The target is the bacterial small ribosomal subunit protein uS9.

Target sequence: MVEKKQSKRNDYLAATGRRKKSVAQVRFWLKKEAKEIEVNGKKLTSYFPNFEFQEIVKDPLKKVGKEKEFAITIKVKGGGKHGQAEAIRLGVARALVILEKDLKRSLKKAGFLTRDSRRKERKKPGLKGARRAPQWSKR

Starting minibinder sequence: GMEELGEYLMEIAKYLSEDELFEIAFKYLVEADEDNYVTYNGYTNSISIYEDDDAIYEIPVEQ

Modelled complex:
């Protein structure tokens, strides 16, 4: 027996990205013929007239050679346009990893999966990360 | 934190579509740490909640 909720499965991959007050929801539409990027219902160039922000959004796709492989729709909220572009970039990189796990290493090396190296010491719940081996000292 | 989100989404997954579950997770993440995120995988029809690089919950979408 199957469920009727399968009416829309397998149509896309999605990931979220966040930068400061900006939050982005990025969706890759794998079966669509259109190969455009939409942001909040507008074309990329309409939502981000600033060329630098357009490049920020496309950077992970260019790095892995998938810039025109599928349609991408983005919902982004909060923050300024620069933070929004960076939030989108992170979401795009995360979605690319879902698409092809082998891309994780190169995207991470290029800095697209690292929100900010300063925030890596932020922690999981609690402070264990800083000294998770608190009885274990460094050198 | 993310454990509560994961448990909540697992509890309600049988009532909601993937779009609805993802939207709920998305709204929750507006207040969360930037290292936490949510994904949807159309090949597995599941939502995953990540804490940093670790997928700590995988929620199958079903009705």
């Amino acid at each position: 027996m199957v469920e009727k909720k399968q009416s829309k499965r397998n149509d896309y991959l999605a990931a979220t990205g966040r930068r400061k007050k900006s939050v982005a929801q990025v969706r890759f539409w794998l079966k669509k013929e259109a190969k455009e990027i939409e942001v909040n219902g507008k074309k990329l160039t309409s939502y981000f007239p600033n060329f630098e922000f357009q490049e920020i959004v496309k950077d992970p796709l260019k790095k892995v050679g998938k810039e025109k492989e599928f349609a991408i729709t983005i919902k982004v909220k909060g923050g300024g346009k620069h933070g929004q572009a960076e939030a989108i970039r992170l979401g795009v990189a995360r979605a690319l990893v879902i698409l092809e796990k082998d891309l994780k290493r190169s995207l991470k090396k290029a800095g697209f999966l690292t929100r900010d190296s300063r925030r890596k010491e932020r922690k999981k719940p609690g402070l264990k990360g800083a000294r998770r081996a608190p009885q274990w000292s460094k050198r | 934190g993310m454990e509560e989100l994961g448990e909540y989404l697992m509890e309600i997954a049988k009532y909601l579509s993937e779009d609805e579950l993802f939207e709920i997770a998305f709204k929750y993440l507006v207040e969360a740490d930037e290292d936490n995120y949510v994904t949807y995988n159309g090949y597995t029809n599941s939502i995953s909640i990540y804490e940093d690089d670790d997928a700590i919950y995988e929620i199958p979408v079903e009705q």

Every structure and effect described here comes from a computed prediction of the interface, and none is measured.

What happens with alanine in place of Phe22, whose ring reaches from the binder's second helix to target Ala14, Ala15, Thr16 and Gln25? The edit is expected to hurt badly, and the starting design remains the running best. The binder can no longer be placed reliably, probably because a methyl group covers too little of the target's strand surface.

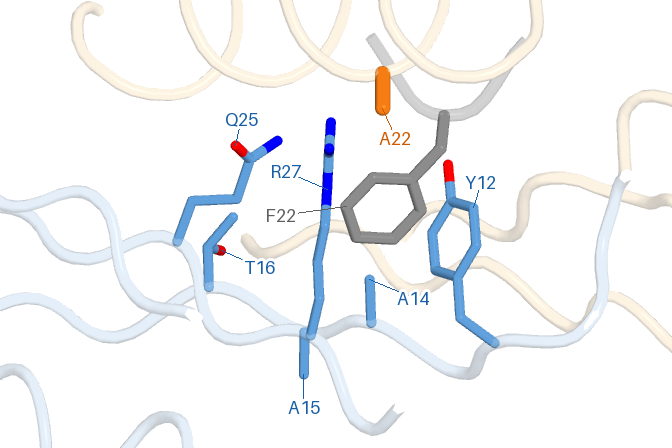
Alanine in place of Phe22 near target Ala14, Ala15, Thr16 and Gln25, with the old side chain gray, the new one orange and target residues blue. The close-ups each come from a single predicted structure, whose polar contacts are dashed; a bond that most other predictions lack is treated as absent in the text.

Farther along that helix, Glu31 only grazes target Arg18, so what does aspartate in place of Glu31 do? It is expected to make little difference and is not kept. Aspartate grazes the same arginine, although binder Glu34 stops resting against it. So light a contact seems to suit either length of acidic side chain.

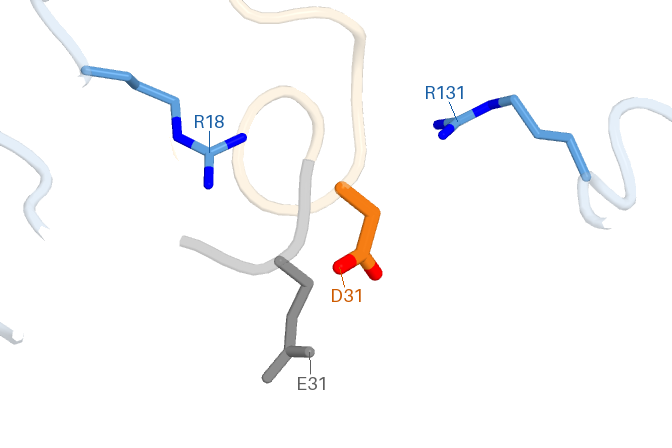
Aspartate in place of Glu31, with target Arg18 and Arg131.

What about aspartate in place of Glu62, a loop residue near the binder's end with no lasting target contact? Predicted binding is about the same, and the running best stands. Aspartate finds no partner either, and with the charge preserved, the target probably meets much the same surface.

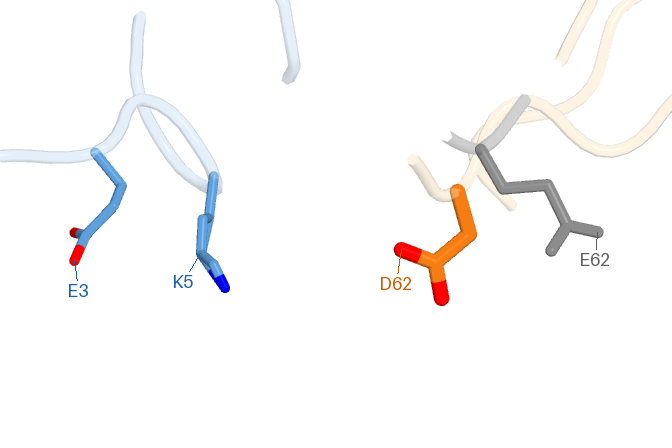
Aspartate in place of Glu62, with target Glu3 and Lys5.

The next trial combines aspartate in place of Leu29, isoleucine in place of Val38, tyrosine in place of Thr39 and arginine in place of Glu62. Helical Leu29 leans on target Thr16, while Glu62 has no steady partner. In the binder's first strand, Val38 hydrogen-bonds through its backbone to that threonine, and Thr39 lies against target Ala15 and Ile98. How does the combination fare? It is expected to be a far weaker binder and is dropped. No dependable complex emerges. A charge at position 29 or crowding at position 39 could be responsible, but the edits cannot be judged separately here.

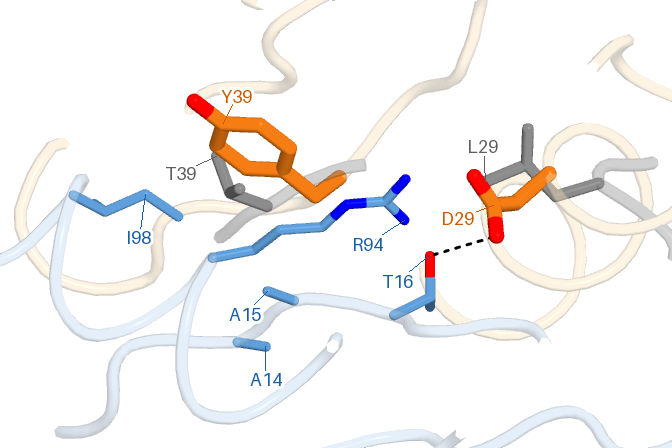
Tyrosine in place of Thr39 and aspartate in place of Leu29, with target Ala15, Thr16 and Ile98.

Also in the binder's first strand, Tyr37 rests against Arg94 on a target helix. What follows from valine in place of Tyr37? This is expected to hurt greatly, so tyrosine stays. The binder's position becomes uncertain. Aromatic rings offer arginine a broad, electron-rich face, which a short, branched side chain presumably cannot replace.

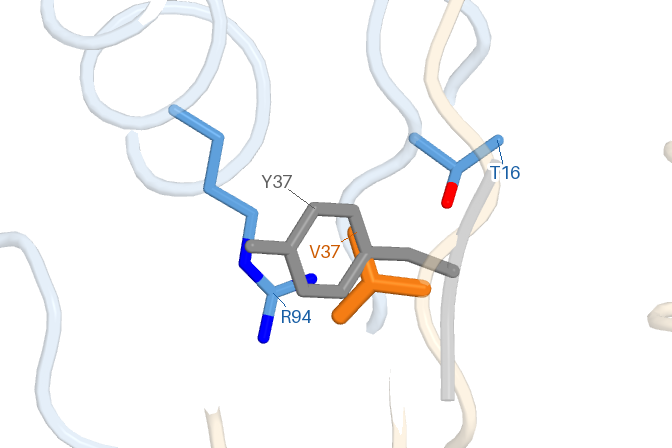
Valine in place of Tyr37, with target Thr16 and Arg94.

Binder Val38 holds target Thr16 through backbone hydrogen bonds, so does tryptophan in place of Val38 matter? The variant is expected to be a much weaker binder and is set aside. It has no clear binding arrangement. One plausible reading is that the bulky ring cannot fit while the binder's strand stays paired with the target's.

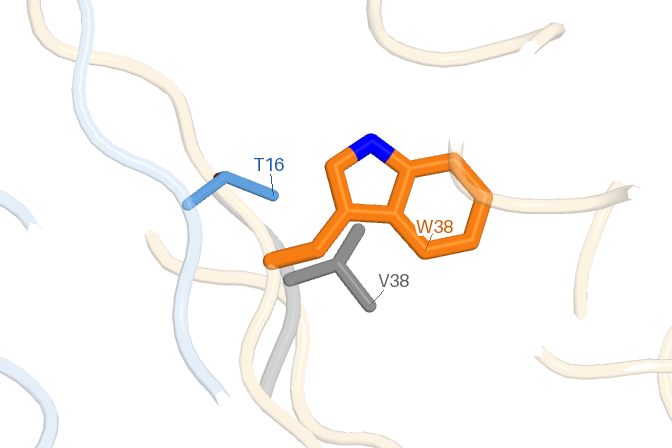
Tryptophan in place of Val38, beside target Thr16.

Back at the binder's unengaged tail, what does leucine in place of Glu62 bring? No appreciable change is expected, and the edit is left behind. Leucine makes no lasting contact, which suggests there is no hydrophobic partner within easy reach. Elsewhere, binder Asp53 loses its salt bridge to target Lys108 at no evident cost.

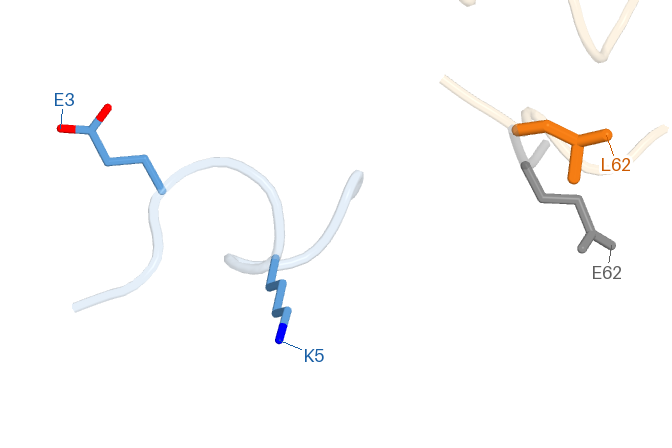
Leucine in place of Glu62, with target Glu3 and Lys5.

Now take valine in place of Phe22, arginine in place of Glu23, aspartate in place of Glu31 and glycine in place of Ala32. Phe22 covers target Ala14 through Thr16 and Gln25, and Glu23 forms a salt bridge with target Lys75. Glu31 brushes target Arg18, to which the loop residue Ala32 makes a backbone hydrogen bond. Which way does this go? The set is expected to hurt and is not adopted. The prediction settles on no trustworthy placement. Valine may be too small, arginine may repel Lys75, and glycine may loosen the loop. Only the aspartate has been tried alone, and it looks neutral.

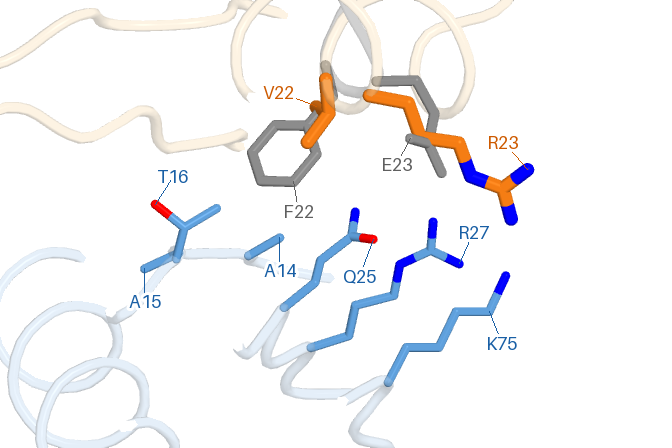
Valine in place of Phe22 and arginine in place of Glu23, with target Ala14, Gln25 and Lys75.

In a binder loop, Tyr43 nestles against target Leu13 and Leu30. What is the effect of phenylalanine in place of Tyr43? Binding is expected to stay about level, and tyrosine is retained. Phenylalanine touches the same leucines, while the binder shifts and its Glu34 comes off target Arg18. The ring, more than the hydroxyl, appears to serve this hydrophobic patch.

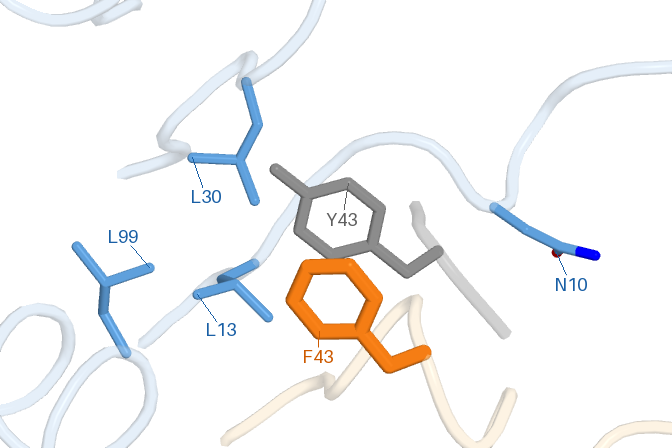
Phenylalanine in place of Tyr43, with target Leu13, Leu30 and Leu99.

And what of tryptophan in place of Tyr37, the strand residue lying against target Arg94? It is expected neither to help nor to hurt, so the start is still the running best. Tryptophan keeps the arginine contact, though the binder moves, its Val30 loses a hydrogen bond to target Arg18, and its Glu34 loses contacts with target Arg18 and Lys20. Set beside the valine result, this suggests that position 37 needs an aromatic face.

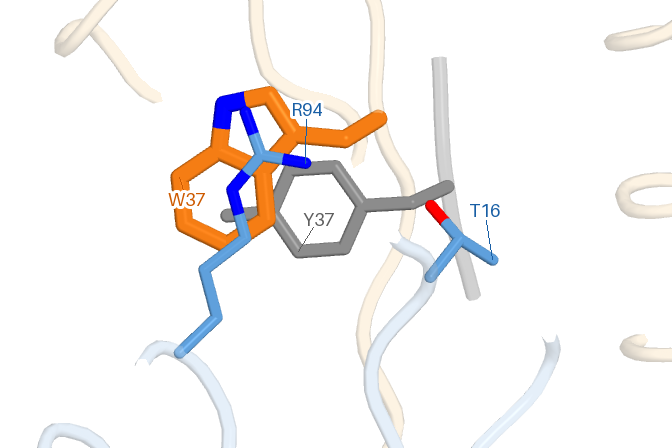
Tryptophan in place of Tyr37, with target Thr16 and Arg94.

Consider again the binder ring that covers target Ala14, Ala15, Thr16 and Gln25. How does leucine in place of Phe22 compare? It is expected to help, and this variant becomes the running best. The binder resettles, with Leu22 against target Tyr12 and binder Phe26 now reaching target Lys75. Leucine may supply hydrophobic reach that alanine and valine lack, while letting the helix sit more comfortably than the rigid ring does.

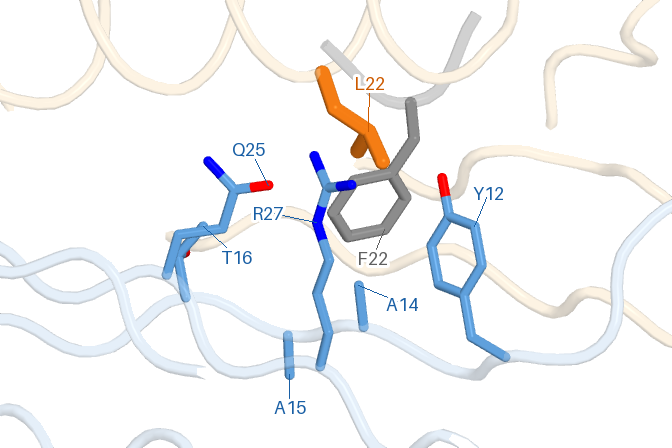
Leucine in place of Phe22, with target Tyr12, Ala14, Thr16 and Gln25.

With Leu22 carried forward, what comes of asparagine in place of Val38, whose backbone pairs with target Thr16? A far weaker binder is expected, and valine stays. The binder shifts but keeps the same hydrogen bonds to Thr16, so those contacts do not explain the loss. Taken with the tryptophan result, it hints that a compact, nonpolar, strand-favoring side chain supports this part of the binder.

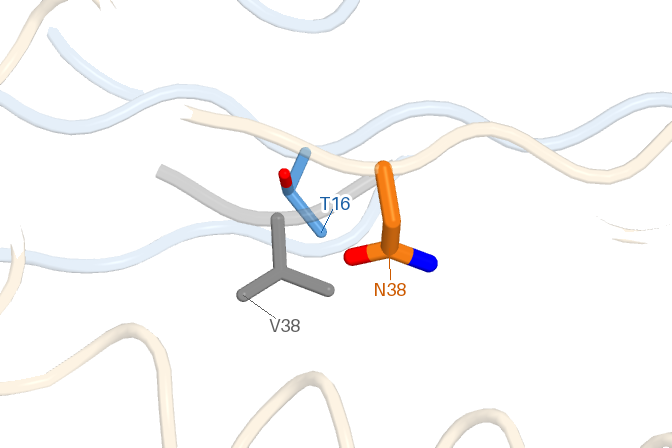
Asparagine in place of Val38, beside target Thr16.

Asn36 lies in the loop just before the binder's first strand and has no steady hold on the target. What does phenylalanine in place of Asn36 do? It is expected to help greatly and joins Leu22 in the running best. Phenylalanine makes no lasting target contact either, but the binder repositions: the backbone of its Leu22 hydrogen-bonds to target Gln25, and its Val30 meets target Lys77. The benefit therefore looks indirect, perhaps arising from how the loop sets the helix against the strand.

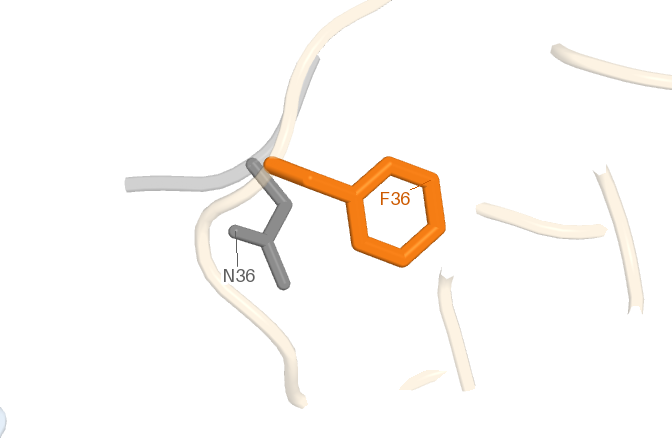
Phenylalanine in place of Asn36, with no target residue near enough to be drawn.

Suppose the binder now receives valine in place of Glu18, histidine in place of Ala32, isoleucine in place of Ser46 and lysine in place of Glu62. Glu18, in the second helix, forms a salt bridge with target Arg9 and both touches and hydrogen-bonds to target Tyr12. Ala32 bonds through its backbone to target Arg18, while Ser46, in the second strand, and Glu62 have no regular target partners. What is the net result? The variant is expected to be a stronger binder, and all four edits are carried forward.

Val18 only skims Tyr12, His32 keeps the backbone bond, and Ile46 and Lys62 remain unengaged. Binder Asp19 trades its salt bridge with target Arg27 for a hydrogen bond to Tyr12, binder Lys14 meets target Arg139, and binder Asp33 gains a salt bridge to target Arg18. These rearrangements may outweigh the lost glutamate contacts, but no single edit can take the credit.

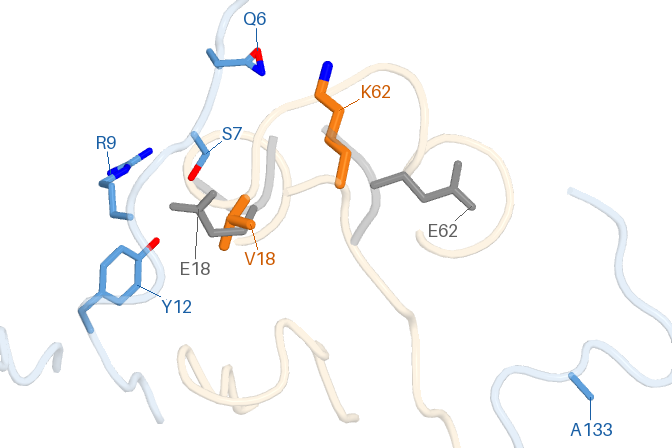
Valine in place of Glu18 and lysine in place of Glu62, with target Arg9, Tyr12 and Ala133.

Given that light touch on target Tyr12, what about alanine in place of Val18? Predicted binding is essentially unchanged, so the running best keeps valine. Alanine brushes target Asn10 and Tyr12, while binder Asp19 regains target Arg27 and binder Lys14 stops leaning on target Arg139. Valine's extra bulk apparently contributes little.

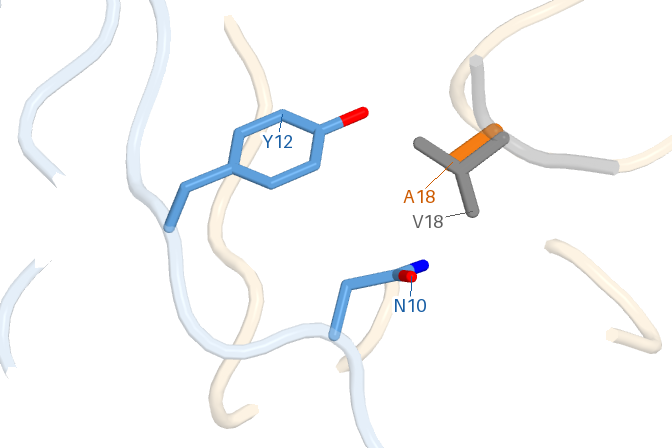
Alanine in place of Val18, with target Asn10 and Tyr12.

Does anything change with asparagine in place of Asp54, which sits in the binder's third strand without a stable target contact? The expected effect is negligible, and aspartate remains. Asparagine is equally unengaged, so this charge seems dispensable even against so basic a target.

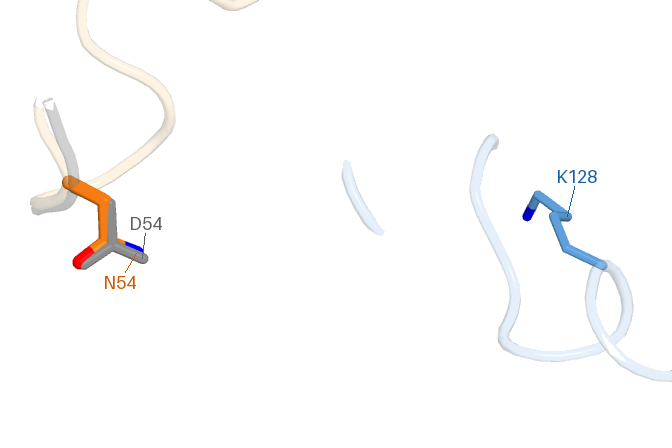
Asparagine in place of Asp54, with target Lys128.

Another trial brings tyrosine in place of Phe26, leucine in place of Tyr40, arginine in place of Asp53 and isoleucine in place of Glu58. Helical Phe26 spans target Val23 through Gln25 and Lys75 through Lys77. Tyr40, in the first strand, lies on target Tyr12 and pairs its backbone with target Ala14. The loop residue Asp53 forms a salt bridge with target Lys104, and Glu58, in the third strand, grazes target Arg131 and Arg132. Where does this variant land? It is expected to be a much weaker binder and is discarded. No reliable bound structure results. A buried hydroxyl, a lost ring and poorer charge matching are all possible causes that this trial cannot separate.

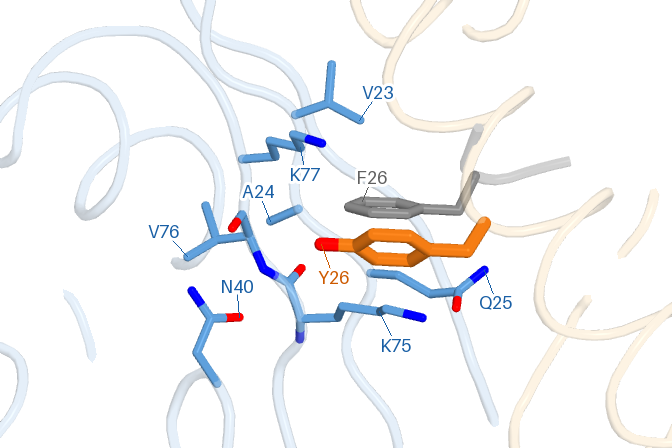
Tyrosine in place of Phe26, laid onto the earlier design's pose, with target Val23, Gln25, Lys75 and Lys77.

The best design overall carries Val18, Leu22, His32, Phe36, Ile46 and Lys62, and it is expected to be a far stronger binder than the start.

Its sequence is: GMEELGEYLMEIAKYLSVDELLEIAFKYLVEHDEDFYVTYNGYTNIISIYEDDDAIYEIPVKQ

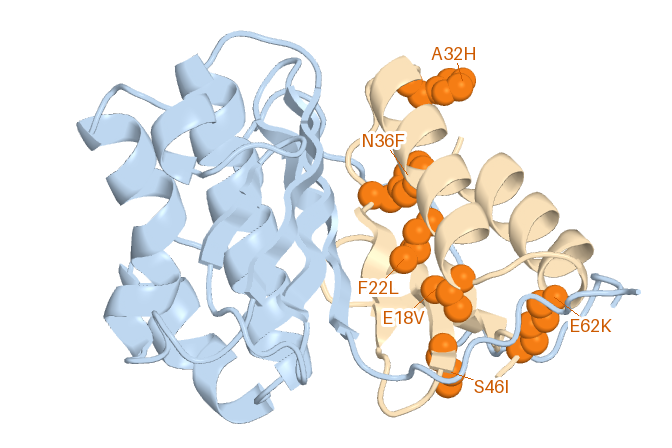
The whole final complex, with the target pale blue, the binder pale orange and side chains that differ from the start as orange spheres.

What, then, does this target want from a binder? The predictions favor a strand whose backbone at Val38, Tyr40 and Gly42 pairs with target Thr16, Ala14 and Tyr12. Around that pairing, they favor compact valine at binder position 38, an aromatic ring at 37 against target Arg94, and either tyrosine or phenylalanine at 43 against target Leu13 and Leu30. On the binder's helix, leucine is preferred at 22, alongside Phe26 spread across the target's strands. Phenylalanine at binder position 36 is strongly favored despite making no steady contact.

Acidic binder residues complete the modelled interface, with Asp19, Glu23, Asp33, Asp52 and Asp53 meeting target arginines and lysines, though none is tested alone. Binder positions 31, 54 and 62 tolerate the single edits tried. The predictions argue against alanine at 22, valine at 37, and bulky tryptophan or polar asparagine at 38. Less certainly, since the evidence comes from combined edits, they also disfavor turning the binder's salt-bridging acids into arginines.